The starting design was a 114-residue nanobody modelled against a CdiI immunity protein domain-containing protein from Actinopolyspora.

Target sequence: MNEENAFETRFREAQLEDGHWRTASTDDYLAMWRELVALCEDGYDDITDEYEFDLQARDALEIALNDPALNEHEEISELRARVFEIDARIRDILCDHPVKNPDSHPWWNCYIPRFGRRDFAEDVYSRYGLSIRIVD

Starting design: QVQLVESGGGLVQAEGSLRLSCLVSGDLLSKYRAGWYRQAPGKQREFVARIDFVDFEYYADSVRGRFTISKDNSKKTLYLQMGSLQPEDTAVYYCRLKKRRSYWGQGTQVTVSS

This is the structural model for those sequences.
């Protein structure tokens, strides 16, 4: 690994505590988070278990944003800006009512989009008792 | 025609191991989200494991550390290596491919005796 990748090296080290034997770059997680948000804007179309796994990309980005060593790197400012820009898009479509305790879960995990495709909407109702609009 | 055929299930003693296989028609395994689900009698189908486009592996908490998902695109096969099996792992195991819609195999029975 060269000196130009010191930021990603530290990020990979921080990820290994998640139990994965492979890790992704910050760009990969940004792409995953951006794609999930785009799916939510169009109407998420899978069950809530899969939705929760897709949210782990945002958990991984939060590791970077809160890591003291990474915060000493110039790259952190651009990463934070890119993450927050995507965050703003999905925050605009979330329900007001949490489905998990906001005191013990991050906001992206506590709130559900207020609309989705049939499979998602039906599973949200089955799991949480929450009715969201079905889009087709 | 999407076809998914599971194999490798059976009866095994507690603490034993099994390896499930799912043969996938065409080259779909390289293009679709791939995973395993299971359903025990009287319970709802539940997530077991998923492998995504960066080969990231995701596991249910109940199987983490005991099960390993993998795929071999050249053999068109998705695998689930199951170790340290317990009676509560008894279920029908389904492989799943998803892009816009889900495709499910017919399932393979895994029975773990105490």
């Amino acid at each position: 690994m060269n000196e130009e990748n010191a930021f990603e090296t530290r990020f990979r080290e921080a990820q290994l505590e998640d139990g994965h034997w492979r890790t992704a770059s910050t760009d990969d997680y940004l792409a995953m988070w951006r794609e999930l948000v785009a799916l939510c804007e169009d109407g998420y179309d899978d069950i809530t278990d899969e939705y929760e796994f897709d949210l782990q990309a945002r958990d991984a980005l939060e590791i970077a944003l809160n890591d003291p060593a990474l915060n000493e790197h110039e790259e952190i400012s651009e990463l934070r800006a890119r993450v927050f820009e995507i965050d703003a898009r999905i925050r605009d479509i979330l329900c007001d009512h949490p489905v998990k305790n906001p005191d013990s879960h991050p906001w992206w995990n506590c709130y559900i989009p207020r609309f989705g495709r049939r499979d998602f909407a039906e599973d949200v109702y089955s799991r949480y008792g929450l009715s969201i609009r079905i889009v087709d | 025609q999407v076809q998914l055929v599971e194999s490798g299930g059976g009866l095994v003693q507690a603490e034993g191991s099994l390896r499930l296989s799912c043969l996938v028609s065409g080259d779909l395994l390289s293009k679709y989200r791939a995973g395993w689900y299971r359903q025990a009698p009287g319970k709802q189908r539940e997530f077991v494991a998923r492998i995504d486009f960066v080969d990231f592996e995701y596991y249910a908490d109940s199987v983490r550390g005991r099960f390993t998902i993998s795929k071999d695109n050249s053999k068109k096969t998705l695998y689930l290596q199951m170790g340290s099996l317990q009676p509560e792992d008894t279920a029908v195991y389904y492989c799943r491919l998803k892009k816009r819609r889900s495709y499910w195999g017919q399932g393979t029975q895994v029975t773990v005796s105490s």

With residues numbered sequentially along each chain rather than by an antibody scheme, the binder's Arg33 (CDR1), Arg50 (CDR2) and Arg96 (CDR3) formed salt bridges with an acidic patch made of target Asp46, Glu50 and Asp54. Aromatic side chains in CDR2 lay against target Tyr29, Met32 and Phe53. Both chains had a phenylalanine at position 53. All structures and outcomes here were computed, by comparing predicted interfaces, and none was measured.

Each variant was built on the best design so far, called the template. The first changed binder arginine 101 to glutamine, at a CDR3 position with no steady target contact. Probably, this left the binder holding the target less tightly, and it was dropped. The variant could not be placed reliably on the target, so contacts did not explain the loss.

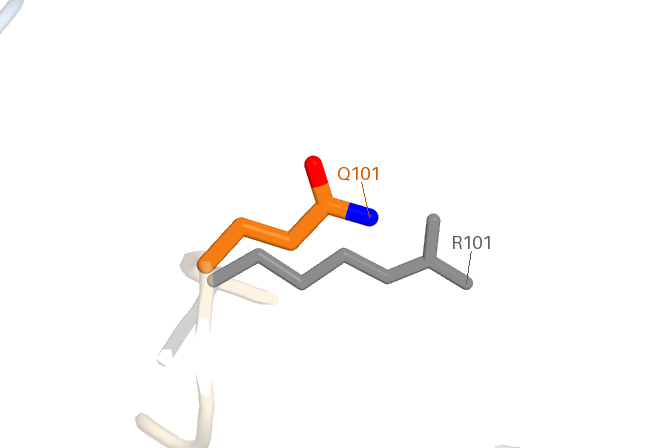
Arginine 101 (gray) to glutamine (orange), overlaid on the template's pose, with no target residue near enough to be drawn in blue. In every panel, a dashed line is a polar contact in that particular model; some don't hold up in repeat predictions, and the text doesn't count them.

Tyrosine 58 to histidine altered a CDR2 ring that rested on target Phe53 and Gln56. Predicted binding went down, and the tyrosine stayed. No dependable pose emerged, though the smaller, more polar ring may have covered that surface less well.

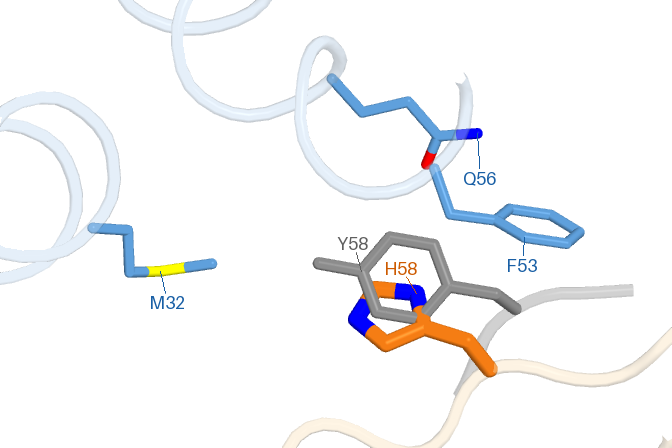
Tyrosine 58 to histidine, with target Met32, Phe53 and Gln56.

Aspartate 52 to asparagine changed a CDR2 residue that only grazed target Met32. The prediction flagged a possible large affinity gain, and this variant became the template. Asn52 still just brushed Met32, but binder Phe53 gained contact with target Glu35, and binder Arg64 with target Trp21. The two side chains are nearly the same size, so the likely benefit was removing a negative charge facing an acidic target.

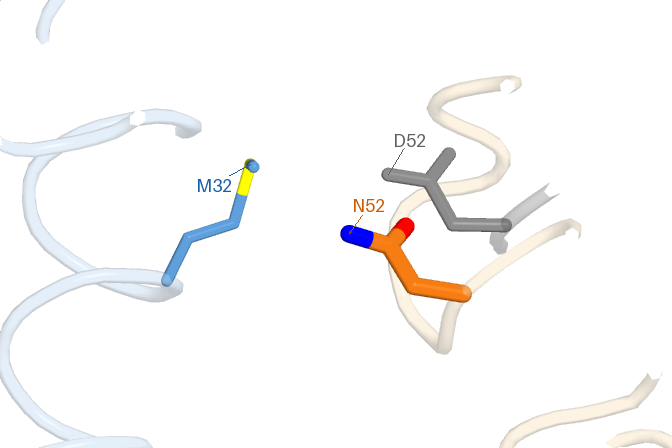
Aspartate 52 to asparagine, with target Met32.

Arginine 100 to lysine replaced a CDR3 residue that paired with target Asp42 but also sat near the like charge of target Arg117. All told, the variant was predicted to bind about the same, and it was not kept. Lys100 made only glancing contact with target Asp42 and Asp45. Losing an attraction and a repulsion together may have evened out.

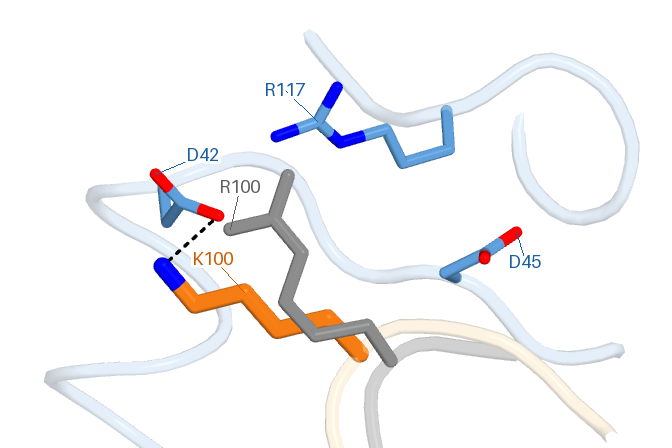
Arginine 100 to lysine, with target Asp42, Asp45 and Arg117.

Arginine 50 to proline removed a CDR2 side chain that formed salt bridges with target Glu50 and Asp54. The replacement was computed to be favorable for binding and was carried forward. The pose shifted, and Pro50 sat against target Phe53. Binder Arg33 gained that ring too, plus a salt bridge to target Glu50, while framework Tyr37 reached target Ile47. Binder Phe47 lost target Phe53, and binder Phe53 lost target Ala31 and Glu35. The gain plausibly came from the new seating, in which Arg33 served both acids that Arg50 had held.

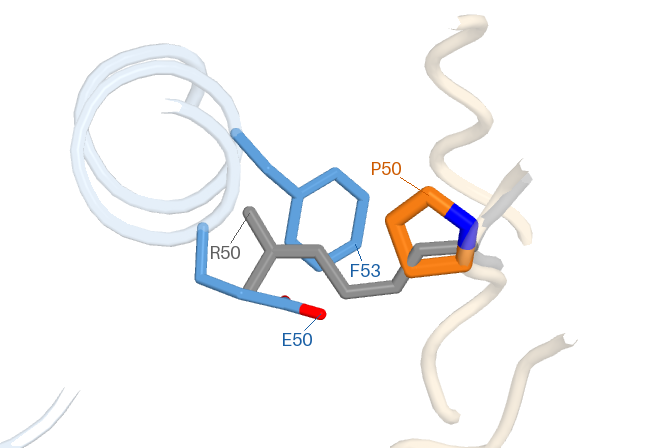
Arginine 50 to proline, with the earlier binder overlaid on the new pose beside target Glu50 and Phe53.

Asparagine 52 to methionine changed a CDR2 residue that now lay against target Phe53. In the model, this left the binder holding the target far less tightly, so Asn52 stayed. Met52 still met the ring, but binder Phe56 lost target Arg22, and two hydrogen bonds disappeared: the binder's Glu57 backbone to target Gln56, and its Tyr58 to target Glu52. The longer side chain may have pushed the rest of the loop out of place.

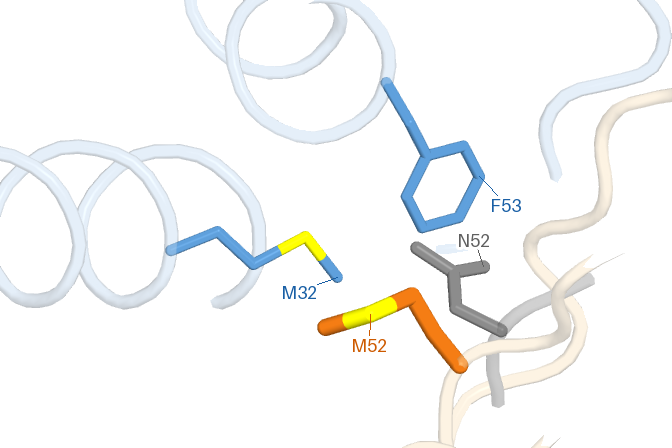
Asparagine 52 to methionine, with target Met32 and Phe53.

Aspartate 55 to tryptophan put a large ring at a CDR2 position with no consistent target partner. Expected binding stayed put, as did the template. Trp55 skimmed target Arg22, and binder Tyr58 lost its hydrogen bond to target Glu52. The added bulk apparently found little surface to cover.

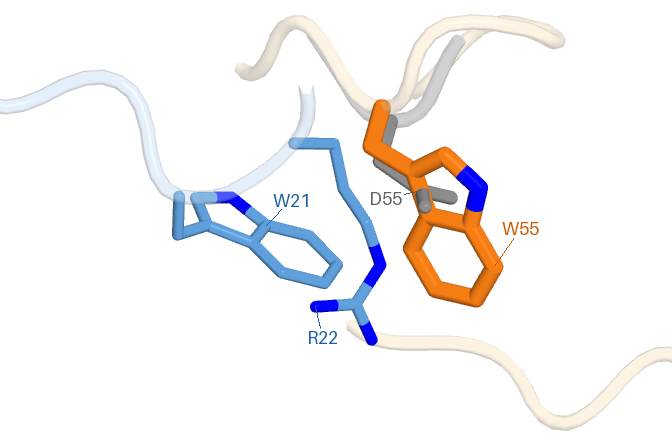
Aspartate 55 to tryptophan, with target Trp21 and Arg22.

Lysine 98 to arginine changed a CDR3 residue salt-bridged to target Asp45 and Asp46. The prediction flagged it as possibly making no difference to affinity, and Lys98 was retained. Arg98 made the same two bridges, suggesting that either positive side chain could do the job.

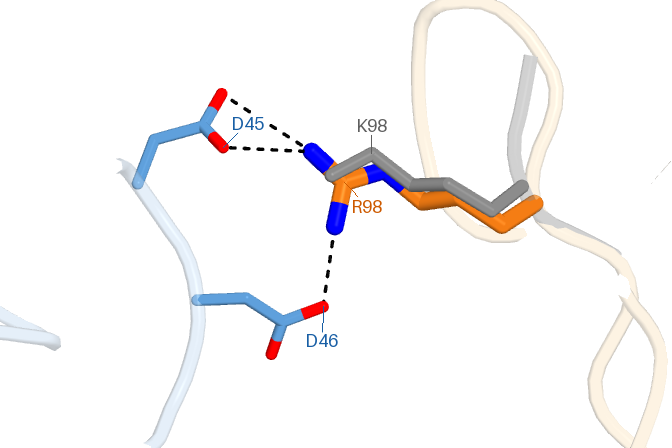
Lysine 98 to arginine, with target Asp45 and Asp46.

Arginine 33 to tyrosine replaced the CDR1 residue that bridged target Glu50 and Asp54 and leaned on target Phe53. Overall, the variant was predicted to bind much more weakly and was discarded. Its placement on the target was uncertain. A neutral ring presumably could not stand in for a positive charge between two carboxylates.

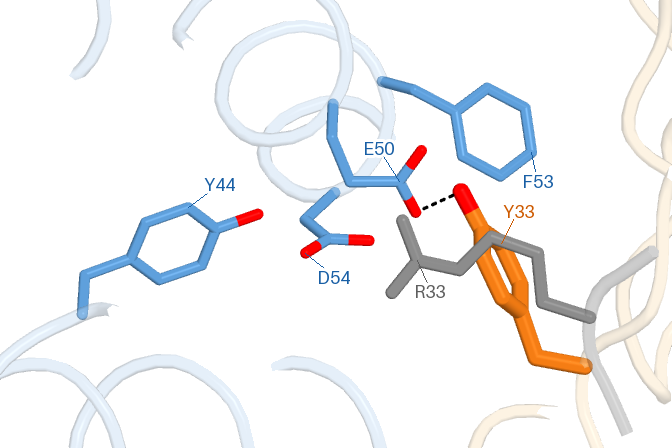
Arginine 33 to tyrosine, with target Tyr44, Glu50, Phe53 and Asp54.

Arginine 96 to phenylalanine changed the CDR3 residue paired with target Asp46 and Glu50. This was strongly unfavorable for modelled binding, and Arg96 stayed. Phe96 scarcely reached Glu50, and binder Lys98 also lost its salt bridge to target Asp45. The hydrophobic ring likely left this acidic patch short of a countercharge.

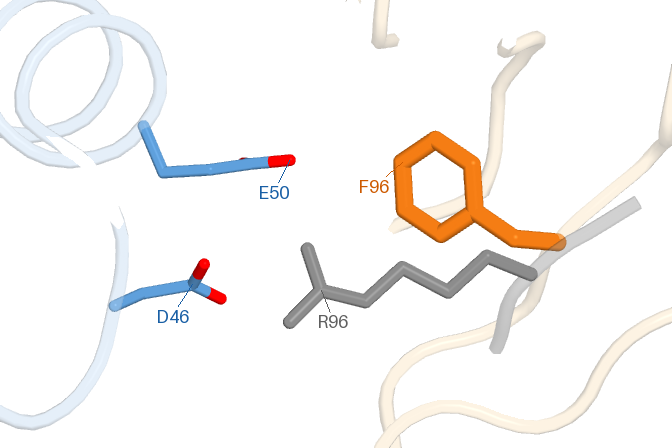
Arginine 96 to phenylalanine, with target Asp46 and Glu50.

Arginine 33 to lysine returned to the CDR1 contact with target Glu50, Asp54 and Phe53. By the prediction, this left the binder gripping the target more tightly, and the variant became the template. Lys33 kept both salt bridges and the contact with the ring, so the contacts alone did not explain the gain. Its more compact charged tip may have fitted better between the acids.

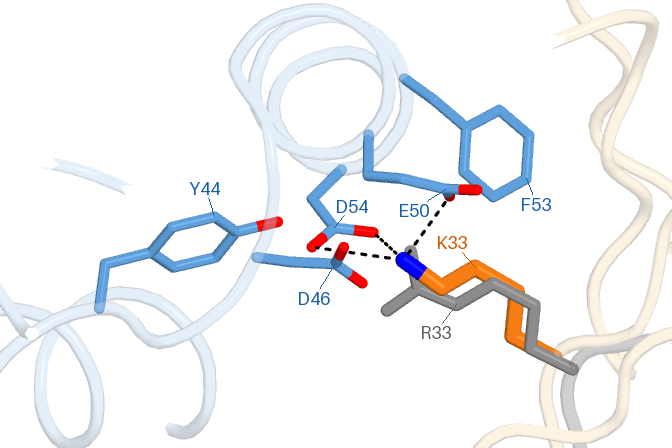
Arginine 33 to lysine, with target Tyr44, Asp46, Glu50, Phe53 and Asp54.

Phenylalanine 53 to valine shrank a binder CDR2 side chain that lay on target Met32. Computed binding held about level, and the template was unchanged. Val53 had no lasting target contact, and binder Phe56 lost touch with target Ala57. The ring's contact with Met32 therefore seemed to contribute little.

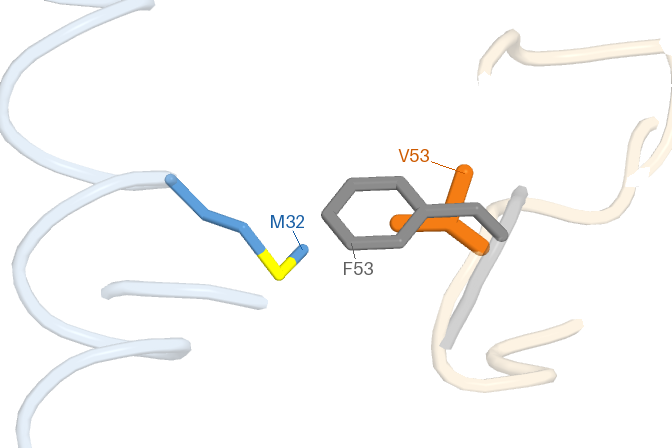
Binder phenylalanine 53 to valine, with target Met32.

Phenylalanine 56 to lysine replaced a CDR2 ring nestled among target Arg22, Tyr29, Met32, Phe53, Gln56 and Ala57. The model flagged a possible affinity loss, and Phe56 stayed. Lys56 hydrogen-bonded to target His20 and Gln56 and still touched target Phe53, but the other four partners were gone, as was the hydrogen bond from the binder's Glu57 backbone to Gln56. The new polar contacts probably did not make up for taking the ring out of a largely hydrophobic pocket.

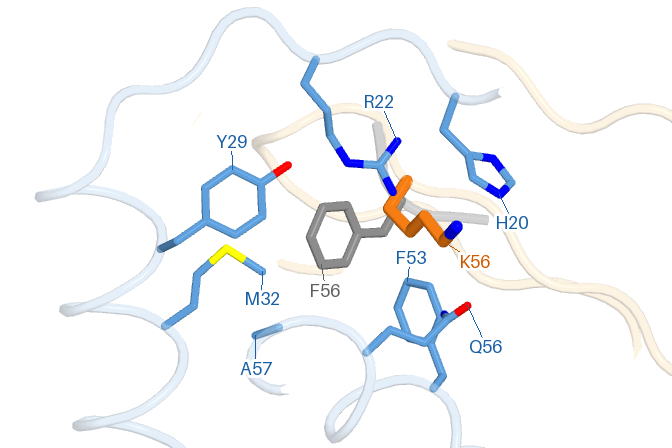
Phenylalanine 56 to lysine, with target His20, Arg22, Tyr29, Met32, Phe53, Gln56 and Ala57.

Arginine 96 to histidine again altered the CDR3 partner of target Asp46 and Glu50. All told, this variant was expected to bind more weakly, and it was set aside. His96 only brushed Glu50. Binder Lys98 picked up a salt bridge to Asp46, while the binder's Glu57 backbone lost its hydrogen bond to target Gln56. Like phenylalanine, the short and mostly uncharged histidine appeared unable to supply arginine's reach and charge.

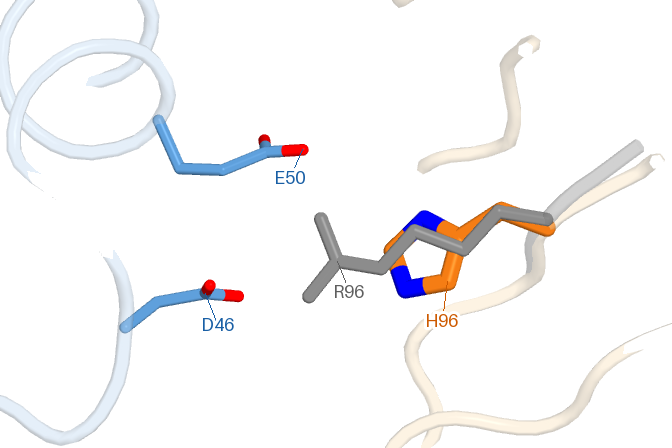
Arginine 96 to histidine, with target Asp46 and Glu50.

Phenylalanine 53 to tyrosine added a hydroxyl to the binder's CDR2 ring beside target Met32. The replacement was neutral for predicted binding and was not adopted. Tyr53 rested on Met32 as before. Together with the valine variant, this suggested a tolerant position.

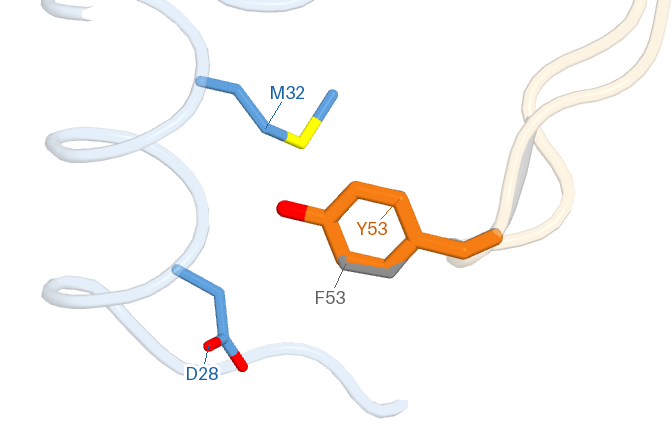
Binder phenylalanine 53 to tyrosine, with target Asp28 and Met32.

Lysine 33 to histidine changed the CDR1 residue that spanned target Glu50 and Asp54 and touched target Phe53. As modelled, this left the binder far more loosely bound, and Lys33 stayed. His33 kept the ring contact and hydrogen-bonded to Glu50 but made neither salt bridge, although binder Lys98 gained one with target Asp46. As with tyrosine here, the missing positive charge was the likely cause.

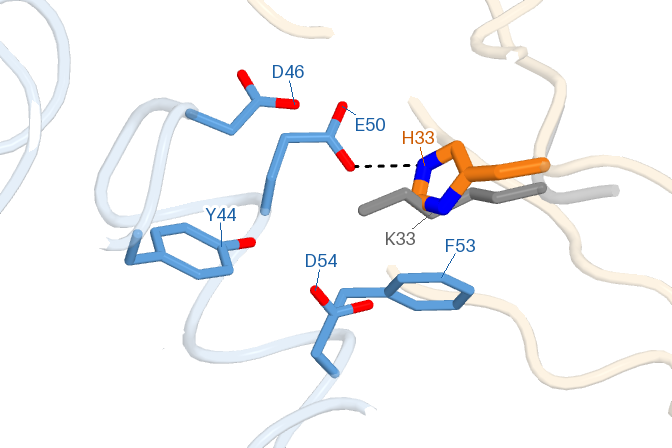
Lysine 33 to histidine, with target Tyr44, Asp46, Glu50, Phe53 and Asp54.

The best design carried three replacements: aspartate 52 to asparagine, arginine 50 to proline and arginine 33 to lysine. It was predicted to bind far better than the starting design, and its interface was modelled with confidence.

Final design: QVQLVESGGGLVQAEGSLRLSCLVSGDLLSKYKAGWYRQAPGKQREFVAPINFVDFEYYADSVRGRFTISKDNSKKTLYLQMGSLQPEDTAVYYCRLKKRRSYWGQGTQVTVSS

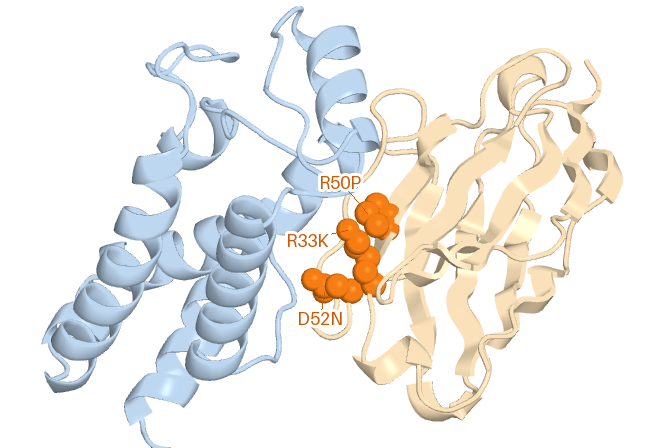
The final complex, with the target pale blue, the binder pale orange and the replaced side chains as orange spheres.

The predictions favored long, positive side chains facing the target's acids: binder Lys33 at Glu50 and Asp54, Arg96 at Asp46 and Glu50, and lysine or arginine at 98 beside Asp45. They also favored covering target Phe53 and its surroundings with the binder's aromatic Phe56 and Tyr58 and its compact, uncharged Pro50 and Asn52. Binder positions 53, 55 and 100 tolerated the replacements tried. The choices to avoid, by the same predictions, were neutral rings at 33 or 96, aspartate or methionine at 52, lysine at 56, histidine at 58 and, for unclear reasons, glutamine at 101. Placement of charge appeared to matter more than its amount, since proline was preferred at 50 over an arginine that made two salt bridges.